Minibinder variants against a MarR family regulator

The surface covered by this binder ran along a long helix near the target's N-terminus and continued over a neighboring loop and two shorter helices, mixing nonpolar patches with basic side chains. The target was a MarR family transcriptional regulator from Actinomycetes, and the binder was a helical miniprotein of 66 residues. All structures and binding effects described here were predicted by computation, not measured.

Target sequence: MARSPGAELALLLLGGFQSMVDEVHAELANRGHEGVRASHEFALRAIDEGADTATELGRSLAVSKQAAAKVIAALERLGYVEREADPNDARRKRLRVTTRGHDMMTLGAALFTEVRDRWAAQIGAARLDEFQAHLARLTRNRPASPDGPAPLPPELGDPLP

Starting binder: SEEREELARLVLSFLQQYSVDFDDEEFAAIEARAGDPYDVAMEALESVPDTAVTRFLRDELRKLPA

Predicted complex (target, then binder):
């Protein structure tokens, strides 16, 4: 049974993104960062940017406080986040990204570039540049929500001005 | 079909990477319980918030033959 051309394109884009993520996470595991998921990277960045409670993280990720708490527990188990006492309220805890968490984010960003370089070697650097430019044009012309970059990984923060 | 199984595995990989509603133990429990990739994907999709993306993935999976 043939899938519609539009649905096929959408699933190819999803599959391409997953392929890049799978390669990055496989190499992260080889370098001592096993068990990392994309949700962990998004949460870790949000915590580093100031969403340092379960309530604030849930708001930042547009998920429930309970779902945010599950991600926090995973990040703690991986050694990427620690709780520390709030200087303004000793009974309240704040989240902080550890040195290991920062190292994982930095390494992950570099690995996405390595995956891109391997794709360039497979299809030609000029062809990959054109493909990326077409994708940028196609996605730039769509109205974006405040969470518009969510379908596009925010691996380096804001894109070029 | 092989196409359905391939899509189911893509859906599972997506949910495992981006869902904040599962930890690794919960995901493994679904896999152990359901066994077949399609059934795992459909159960996992039922356990996450209903969004345009999850509805699209569910609909595409349902279109493919067993």
């Amino acid at each position: 049974m043939a899938r519609s051309p539009g649905a096929e394109l959408a699933l190819l884009l999803l599959g391409g993104f997953q392929s890049m993520v799978d390669e990055v996470h496989a190499e992260l595991a080889n370098r001592g960062h096993e068990g990392v998921r994309a949700s962990h990277e998004f949460a870790l960045r949000a915590i580093d940017e100031g969403a340092d409670t379960a309530t604030e993280l849930g708001r930042s990720l547009a998920v429930s406080k309970q779902a945010a708490a599950k991600v926090i527990a995973a990040l703690e188990r991986l050694g990427y986040v620690e709780r520390e006492a709030d200087p303004n309220d000793a009974r309240r805890k704040r989240l902080r990204v550890t040195t290991r968490g920062h190292d994982m984010m930095t390494l992950g960003a570099a690995l996405f570039t390595e995956v891109r370089d391997r794709w360039a070697a497979q299809i030609g650097a000029a062809r990959l540049d054109e493909f990326q430019a077409h994708l940028a044009r196609l996605t730039r012309n769509r109205p974006a929500s405040p969470d518009g970059p969510a379908p596009l990984p925010p691996e380096l923060g804001d894109p070029l001005p | 079909s092989e196409e359905r199984e391939e899509l189911a595995r893509l859906v599972l990989s997506f949910l495992q990477q981006y869902s904040v509603d599962f930890d690794d133990e919960e995901f493994a429990a679904i896999e152990a319980r359901a066994g077949d990739p399609y059934d795992v994907a459909m159960e996992a999709l039922e356990s996450v918030p209903d969004t345009a993306v999850t509805r699209f993935l569910r609909d595409e999976l349902r279109k493919l033959p067993a």

Each variant made two changes to the binder and was compared with the parent sequence, meaning the best design up to that point. Residues belong to the binder unless marked as the target's.

Variant 1. V20A shortened a loop residue that rested on target V63, A67 and V71, and E26D shortened a second-helix glutamate paired with target K70. Computed binding stayed level, and neither change was kept. Alanine only grazed target A67 and V71, while aspartate preserved the salt bridge. Some packing at position 20 was apparently expendable.

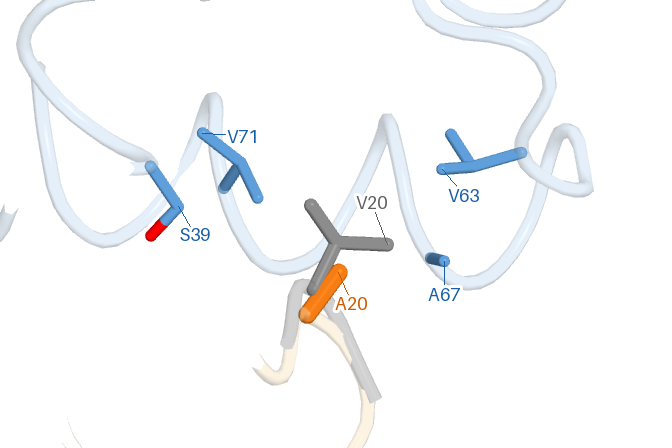
V20A beside target S39, V63, A67 and V71, with the old side chain gray, the new one orange and target residues blue. Only one of the repeated predictions is pictured each time, with dashes for its possible hydrogen bonds; the text follows the consensus of the predictions, so the two can differ.

Variant 2. E3M replaced a first-helix glutamate that formed a salt bridge with target R3, and L57I altered a fourth-helix leucine that brushed target L11 and L14. The pair was expected to hurt badly and was dropped. The complex could not be modelled reliably. Methionine cannot pair with a charge, and branched isoleucine suits a helix less well than leucine, so either could have contributed.

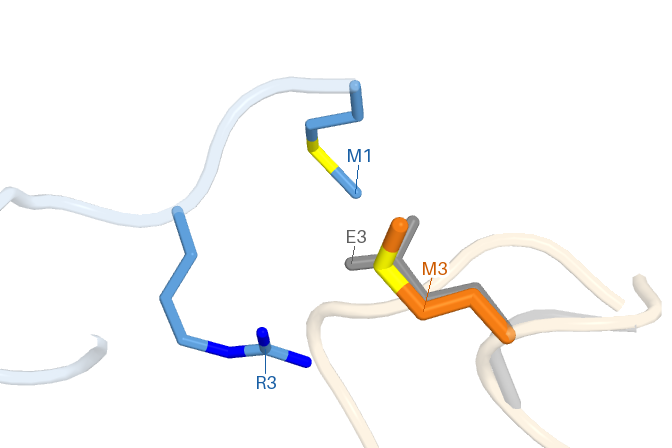
E3M near target M1 and R3, with the variant overlaid on the earlier design's pose.

Variant 3. F14L trimmed a first-helix ring lying against target L14, and D21F replaced a loop aspartate whose backbone hydrogen-bonded to target K70. Predicted binding was essentially unchanged, so the parent sequence stayed. Leucine skimmed target L14 and Q18, F21 met E155 in the target's tail, and E3 lost its salt bridge. The new contact may have offset these losses, or they may have mattered little.

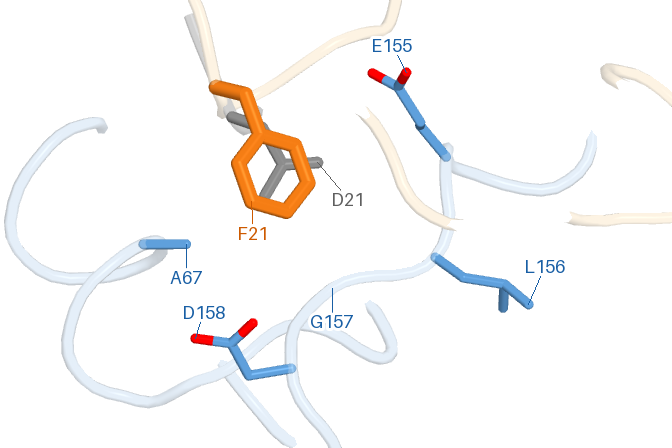
D21F with target A67, E155, L156, G157 and D158.

Variant 4. Q16R changed a first-helix residue whose backbone bonded to target R37, and V48I enlarged a loop residue with no lasting target contact. They were expected neither to help nor to hurt and were not kept. The hydrogen bond survived, as a backbone interaction often can, and I48 remained off the interface.

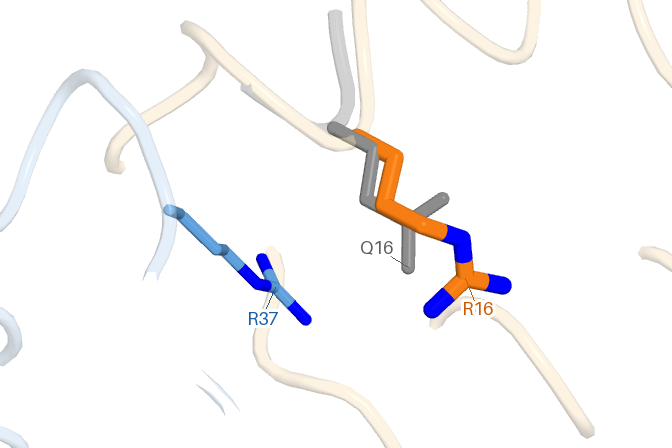
Q16R next to target R37.

Variant 5. D24P and E60M removed acids from the second and fourth helices, paired respectively with target R37 and R3. Computed binding fell sharply, and the variant was discarded. No dependable bound arrangement emerged. Two salt bridges were removed at once, and proline may also have distorted the start of the second helix, so the cause could not be assigned.

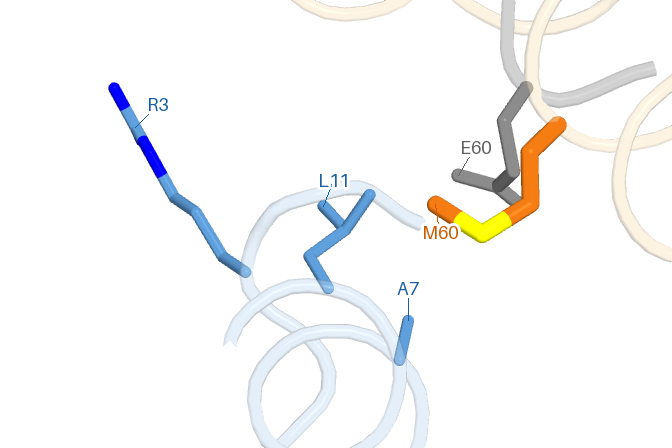
E60M near target R3, A7 and L11.

Variant 6. E3Y replaced the glutamate paired with target R3, and Y18W enlarged a first-helix ring nestled against target F17, A38 and F42. This variant was predicted to bind about as well as the parent sequence, which was retained. Y3 lay against target R3 and hydrogen-bonded to it, plausibly substituting for the charge pair. W18 traded the old contacts for target P153, perhaps being too bulky for the original site.

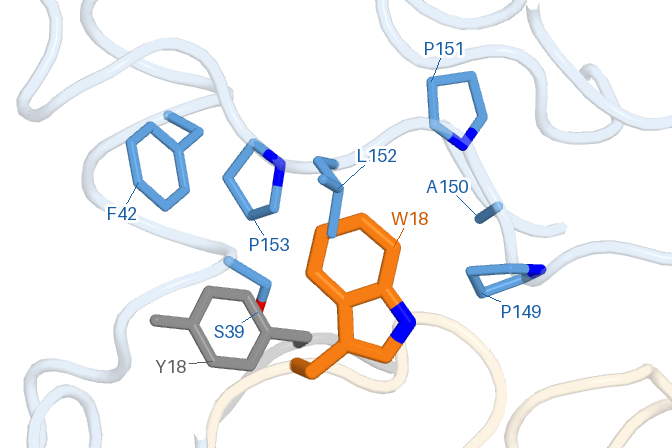
Y18W among target S39, F42 and P149 through P153.

Variant 7. Y18M put a flexible side chain in place of the tyrosine on target F17, A38 and F42, while V53T changed a fourth-helix residue without steady target contact. The variant was predicted to bind more tightly and became the parent sequence. M18 kept target F17 and F42 but not A38, and T53 still made no regular contact. Methionine may have fitted between the rings more comfortably, though an indirect effect of threonine remained possible.

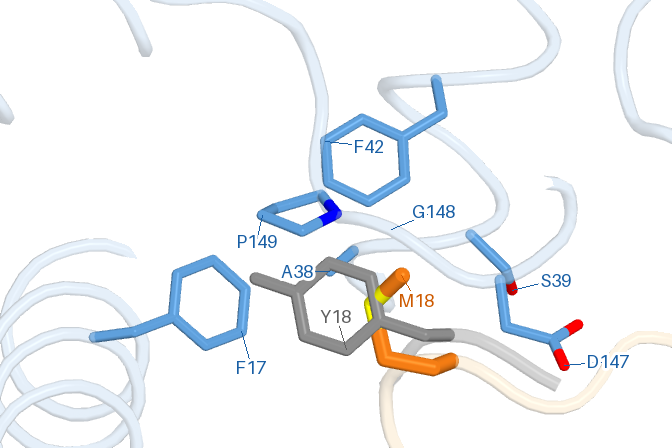
Y18M with target F17, A38, S39 and F42.

Variant 8. V20P and F22L both altered the loop after the first helix, where V20 covered target V63, A67 and V71 and the F22 backbone bonded to target R37. Computed binding went up, and both were carried forward. Proline sat on target V63 and A67, and L22 kept the backbone bond. With no contacts gained, a loop held closer to its bound shape was one possible explanation.

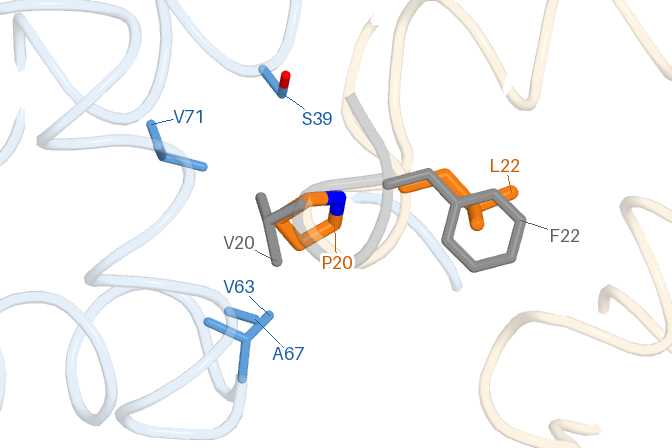
V20P and F22L, shown with target S39, V63, A67 and V71.

Variant 9. Q17Y replaced a first-helix glutamine that touched target V21 and hydrogen-bonded to target H25, A38 and S39. With it came L57I, at the edge of target L11 and L14. Predicted binding weakened, and the parent sequence stood. Tyrosine contacted target V21, H25, R37 and A38, but of the hydrogen bonds only the link between its backbone and that of A38 remained. I57 grazed only target L14, and E60 met target L11. Crowding by the ring or a poorer fit at 57 could have been responsible.

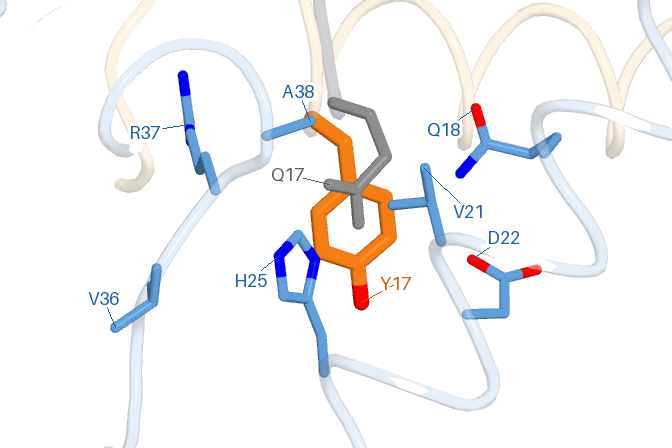
Q17Y among target Q18, V21, D22, H25, V36, R37 and A38.

Variant 10. S19Y enlarged a loop serine that lightly touched target R37, and D24Y replaced the aspartate paired with that arginine. Together they were expected to hurt, and neither was adopted. Neither tyrosine held a target contact. P20 moved from target V63 and A67 to target R37 and H40, and D21 lost its backbone bond to target K70, suggesting that the added bulk displaced the loop.

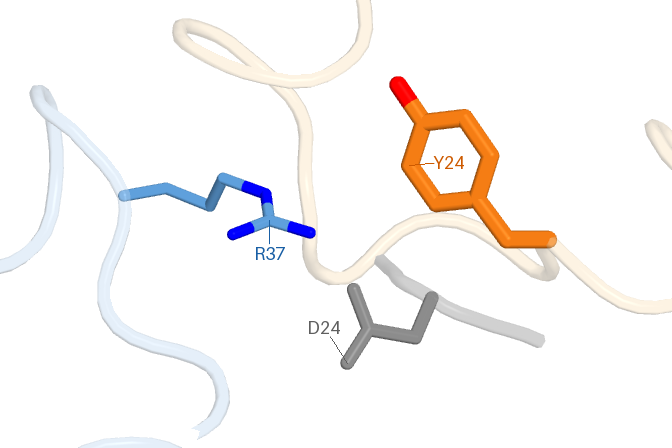
D24Y beside target R37.

Variant 11. E26V removed the acid paired with target K70, and L57K placed a charge at the leucine bordering target L11 and L14. This variant was predicted to bind far more weakly and was set aside. V26 lost contact, and D21 lost its bond to target K70. K57 grazed target D147, while T53 bonded to that residue and P49 met target P146. These tail contacts probably could not make up for releasing the lysine and putting a charge beside a nonpolar patch.

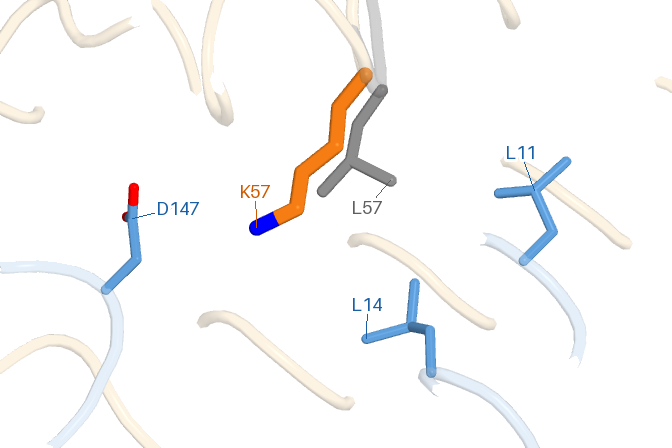
L57K with target L11, L14 and D147.

Variant 12. E26P replaced the same acidic partner of target K70, and F56L shrank a fourth-helix ring spanning target A7, A10 and L11. Computed binding dropped steeply, leaving the parent sequence in place. Both position 26 and the D21 backbone let go of target K70. L56 only skimmed target A7 and A10, although E60 gained contact with target L11. Lost charge pairing, proline strain and reduced nonpolar cover were all plausible causes.

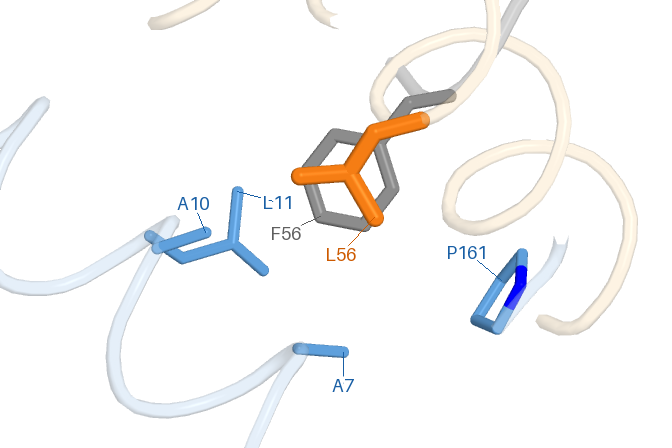
F56L near target A7, A10, L11 and P161.

Variant 13. P20D introduced an acid where proline rested on target V63 and A67, and D23W enlarged a loop residue at the fringe of target R37. The changes were expected to hurt greatly and were not kept. D20 shifted to target V71, W23 found no steady partner, and both D21 and E26 lost target K70. A carboxylate on a nonpolar patch, or the bulky tryptophan, may have unseated the loop.

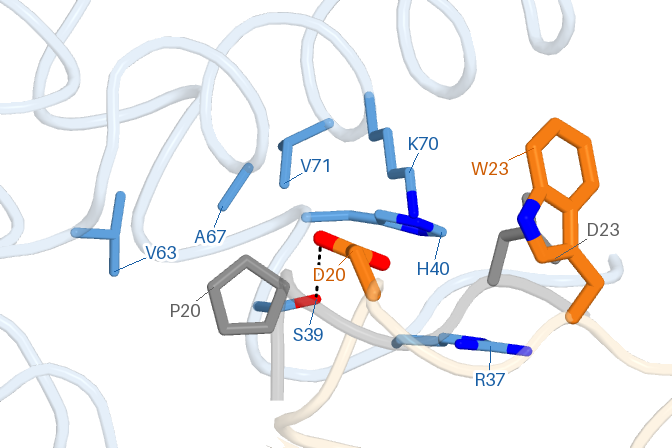
P20D and D23W with target R37, S39, H40, V63, A67, K70 and V71.

Variant 14. F14W enlarged the residue that lay on target L14 and made a backbone bond to target Q18, and D24N neutralized the partner of target R37. Computed binding held steady, and the parent sequence was unchanged. Tryptophan reached target L14 and F17 without the backbone bond, while asparagine merely brushed target R37. That salt bridge appeared dispensable, unless tryptophan compensated.

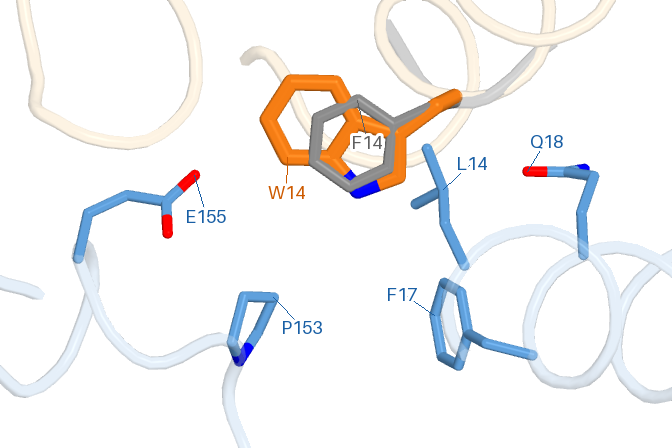
F14W with target L14, F17, Q18, P153 and E155.

Variant 15. Q17T shortened the glutamine contacting target V21, H25, A38 and S39, and D24Y again replaced the acid paired with target R37. No clear difference in binding was predicted, and neither was retained. Threonine lost target H25 but bonded to target Q18, keeping the V21 contact and the backbone pairing with target A38 and S39. Y24 lay on target G35 and R37, and E60 touched target L11. Tolerance of D24Y here pointed toward S19Y as the likelier problem in variant 10.

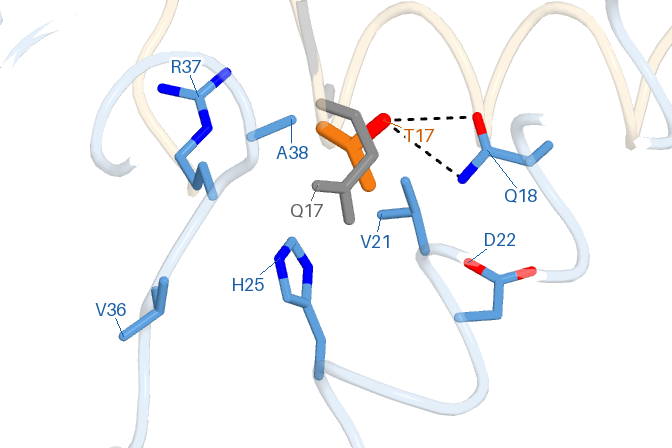
Q17T among target Q18, V21, D22, H25, V36, R37 and A38.

Variant 16. F14M replaced the ring on target L14, and M18Y restored tyrosine at the position facing target F17 and F42. Computed binding went down, so M18 and F14 stayed. M14 still touched target L14 but lacked the backbone bond to target Q18, and Y18 regained target A38. Since position 14 had accepted leucine and tryptophan, this result and variant 7 together suggested a preference for methionine at 18, which the contacts alone did not explain.

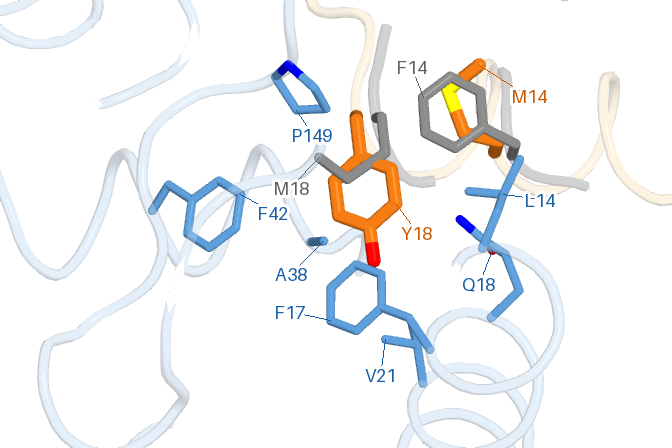
M18Y and F14M with target L14, F17, Q18, V21, A38 and F42.

Variant 17. Q16F and S19V made two residues near target R37 nonpolar, the first having bonded to it through the backbone and the second having touched it lightly. The pair was expected to help and entered the parent sequence. F16 kept the bond and added packing against the arginine, whose flat charged group suits an aromatic ring, while V19 remained peripheral. S13 gained a hydrogen bond to target Q18, and P20 exchanged target A67 for V71. The ring contact was a plausible source of the gain, though neither change was tested alone.

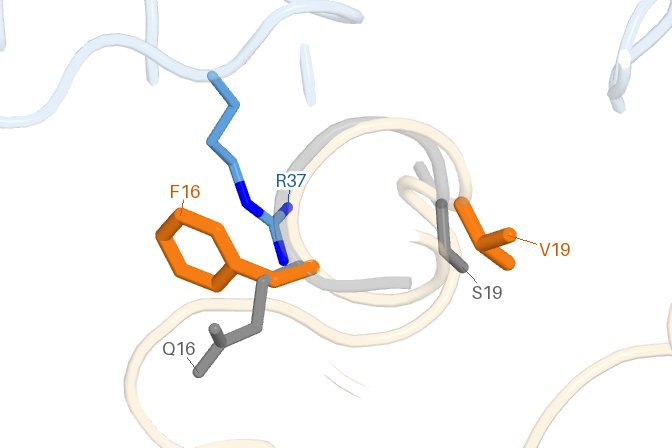
Q16F and S19V beside target R37.

Variant 18. E26D shortened the partner of target K70, and E31A removed a second-helix acid with no steady target contact. The predicted effect was neutral, and neither was adopted. D26 kept the salt bridge, D23 formed another with the same lysine, and A31 stayed off the interface. As in variant 1, either acid seemed to serve at 26.

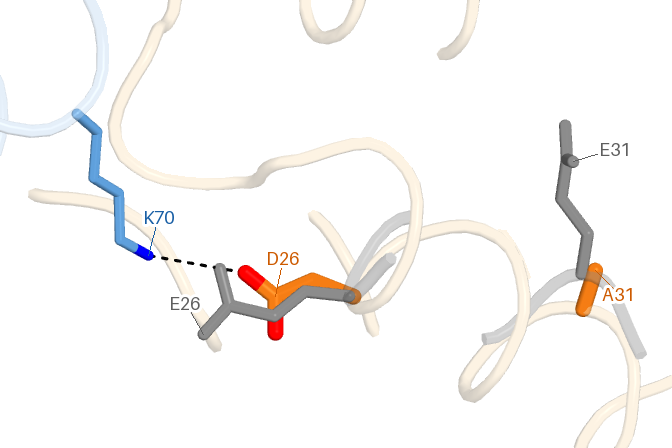
E26D and E31A, shown with target K70.

Variant 19. D21P changed the loop residue whose backbone bonded to target K70, and L57F enlarged the leucine bordering target L11 and L14. The variant was predicted to bind much more weakly and was dropped. P21 kept the bond and F57 pressed against target L14, but F56 lost target A10. Such modest differences hardly explained so large a fall. Proline may have strained the loop, or the new ring may have disturbed the binder's own packing.

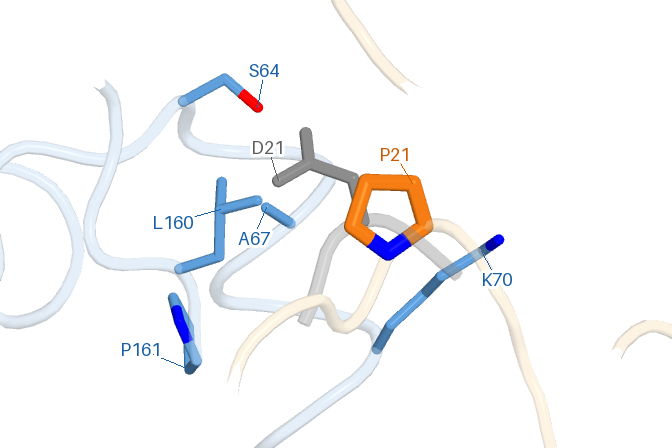
D21P with target S64, A67, K70, L160 and P161.

The best design overall was variant 17, which carried Q16F, Y18M, S19V, V20P, F22L and V53T. It was predicted to bind far more tightly than the starting binder, and its interface was modelled with confidence.

Final binder: SEEREELARLVLSFLFQMVPDLDDEEFAAIEARAGDPYDVAMEALESVPDTATTRFLRDELRKLPA

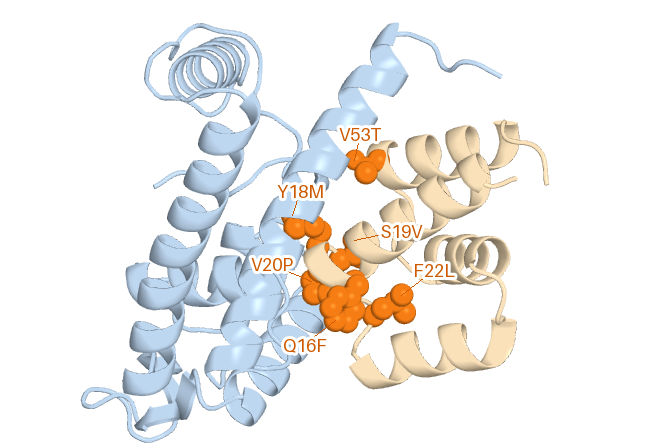
The final complex, with the target pale blue, the binder pale orange and the side chains that differ from the start as orange spheres.

The predictions favored nonpolar cover along the target's long helix, supplied by L7, L10, F14 and F56 over target A7 through G15, although L7 and L10 were never varied. Position 14 also accepted leucine or tryptophan. At 18, flexible methionine appeared to suit target F17 and F42 better than an aromatic ring. Position 17 worked as glutamine or threonine, both preserving the backbone pairing with target A38 and S39.

Around target R37, the favored arrangement was an aromatic ring at 16, a compact residue at 19 and backbone hydrogen bonds from 16 and 22, with the charge at 24 apparently optional. The patch at target V63, A67 and V71 suited a small nonpolar residue at 20, with proline in the best design. Target K70 favored either acid at 26. Target R3 was met by E3 and E60, with tyrosine tolerated at 3.

Because changes came in pairs, the warnings were less certain for any single residue. Predicted binding fell in every variant that replaced L57, removed the acid at 26 or put proline at 21, 24 or 26. It also fell in those carrying an acid at 20, a large ring at 17, 19 or 23, leucine at 56, or methionine at 3 or 60.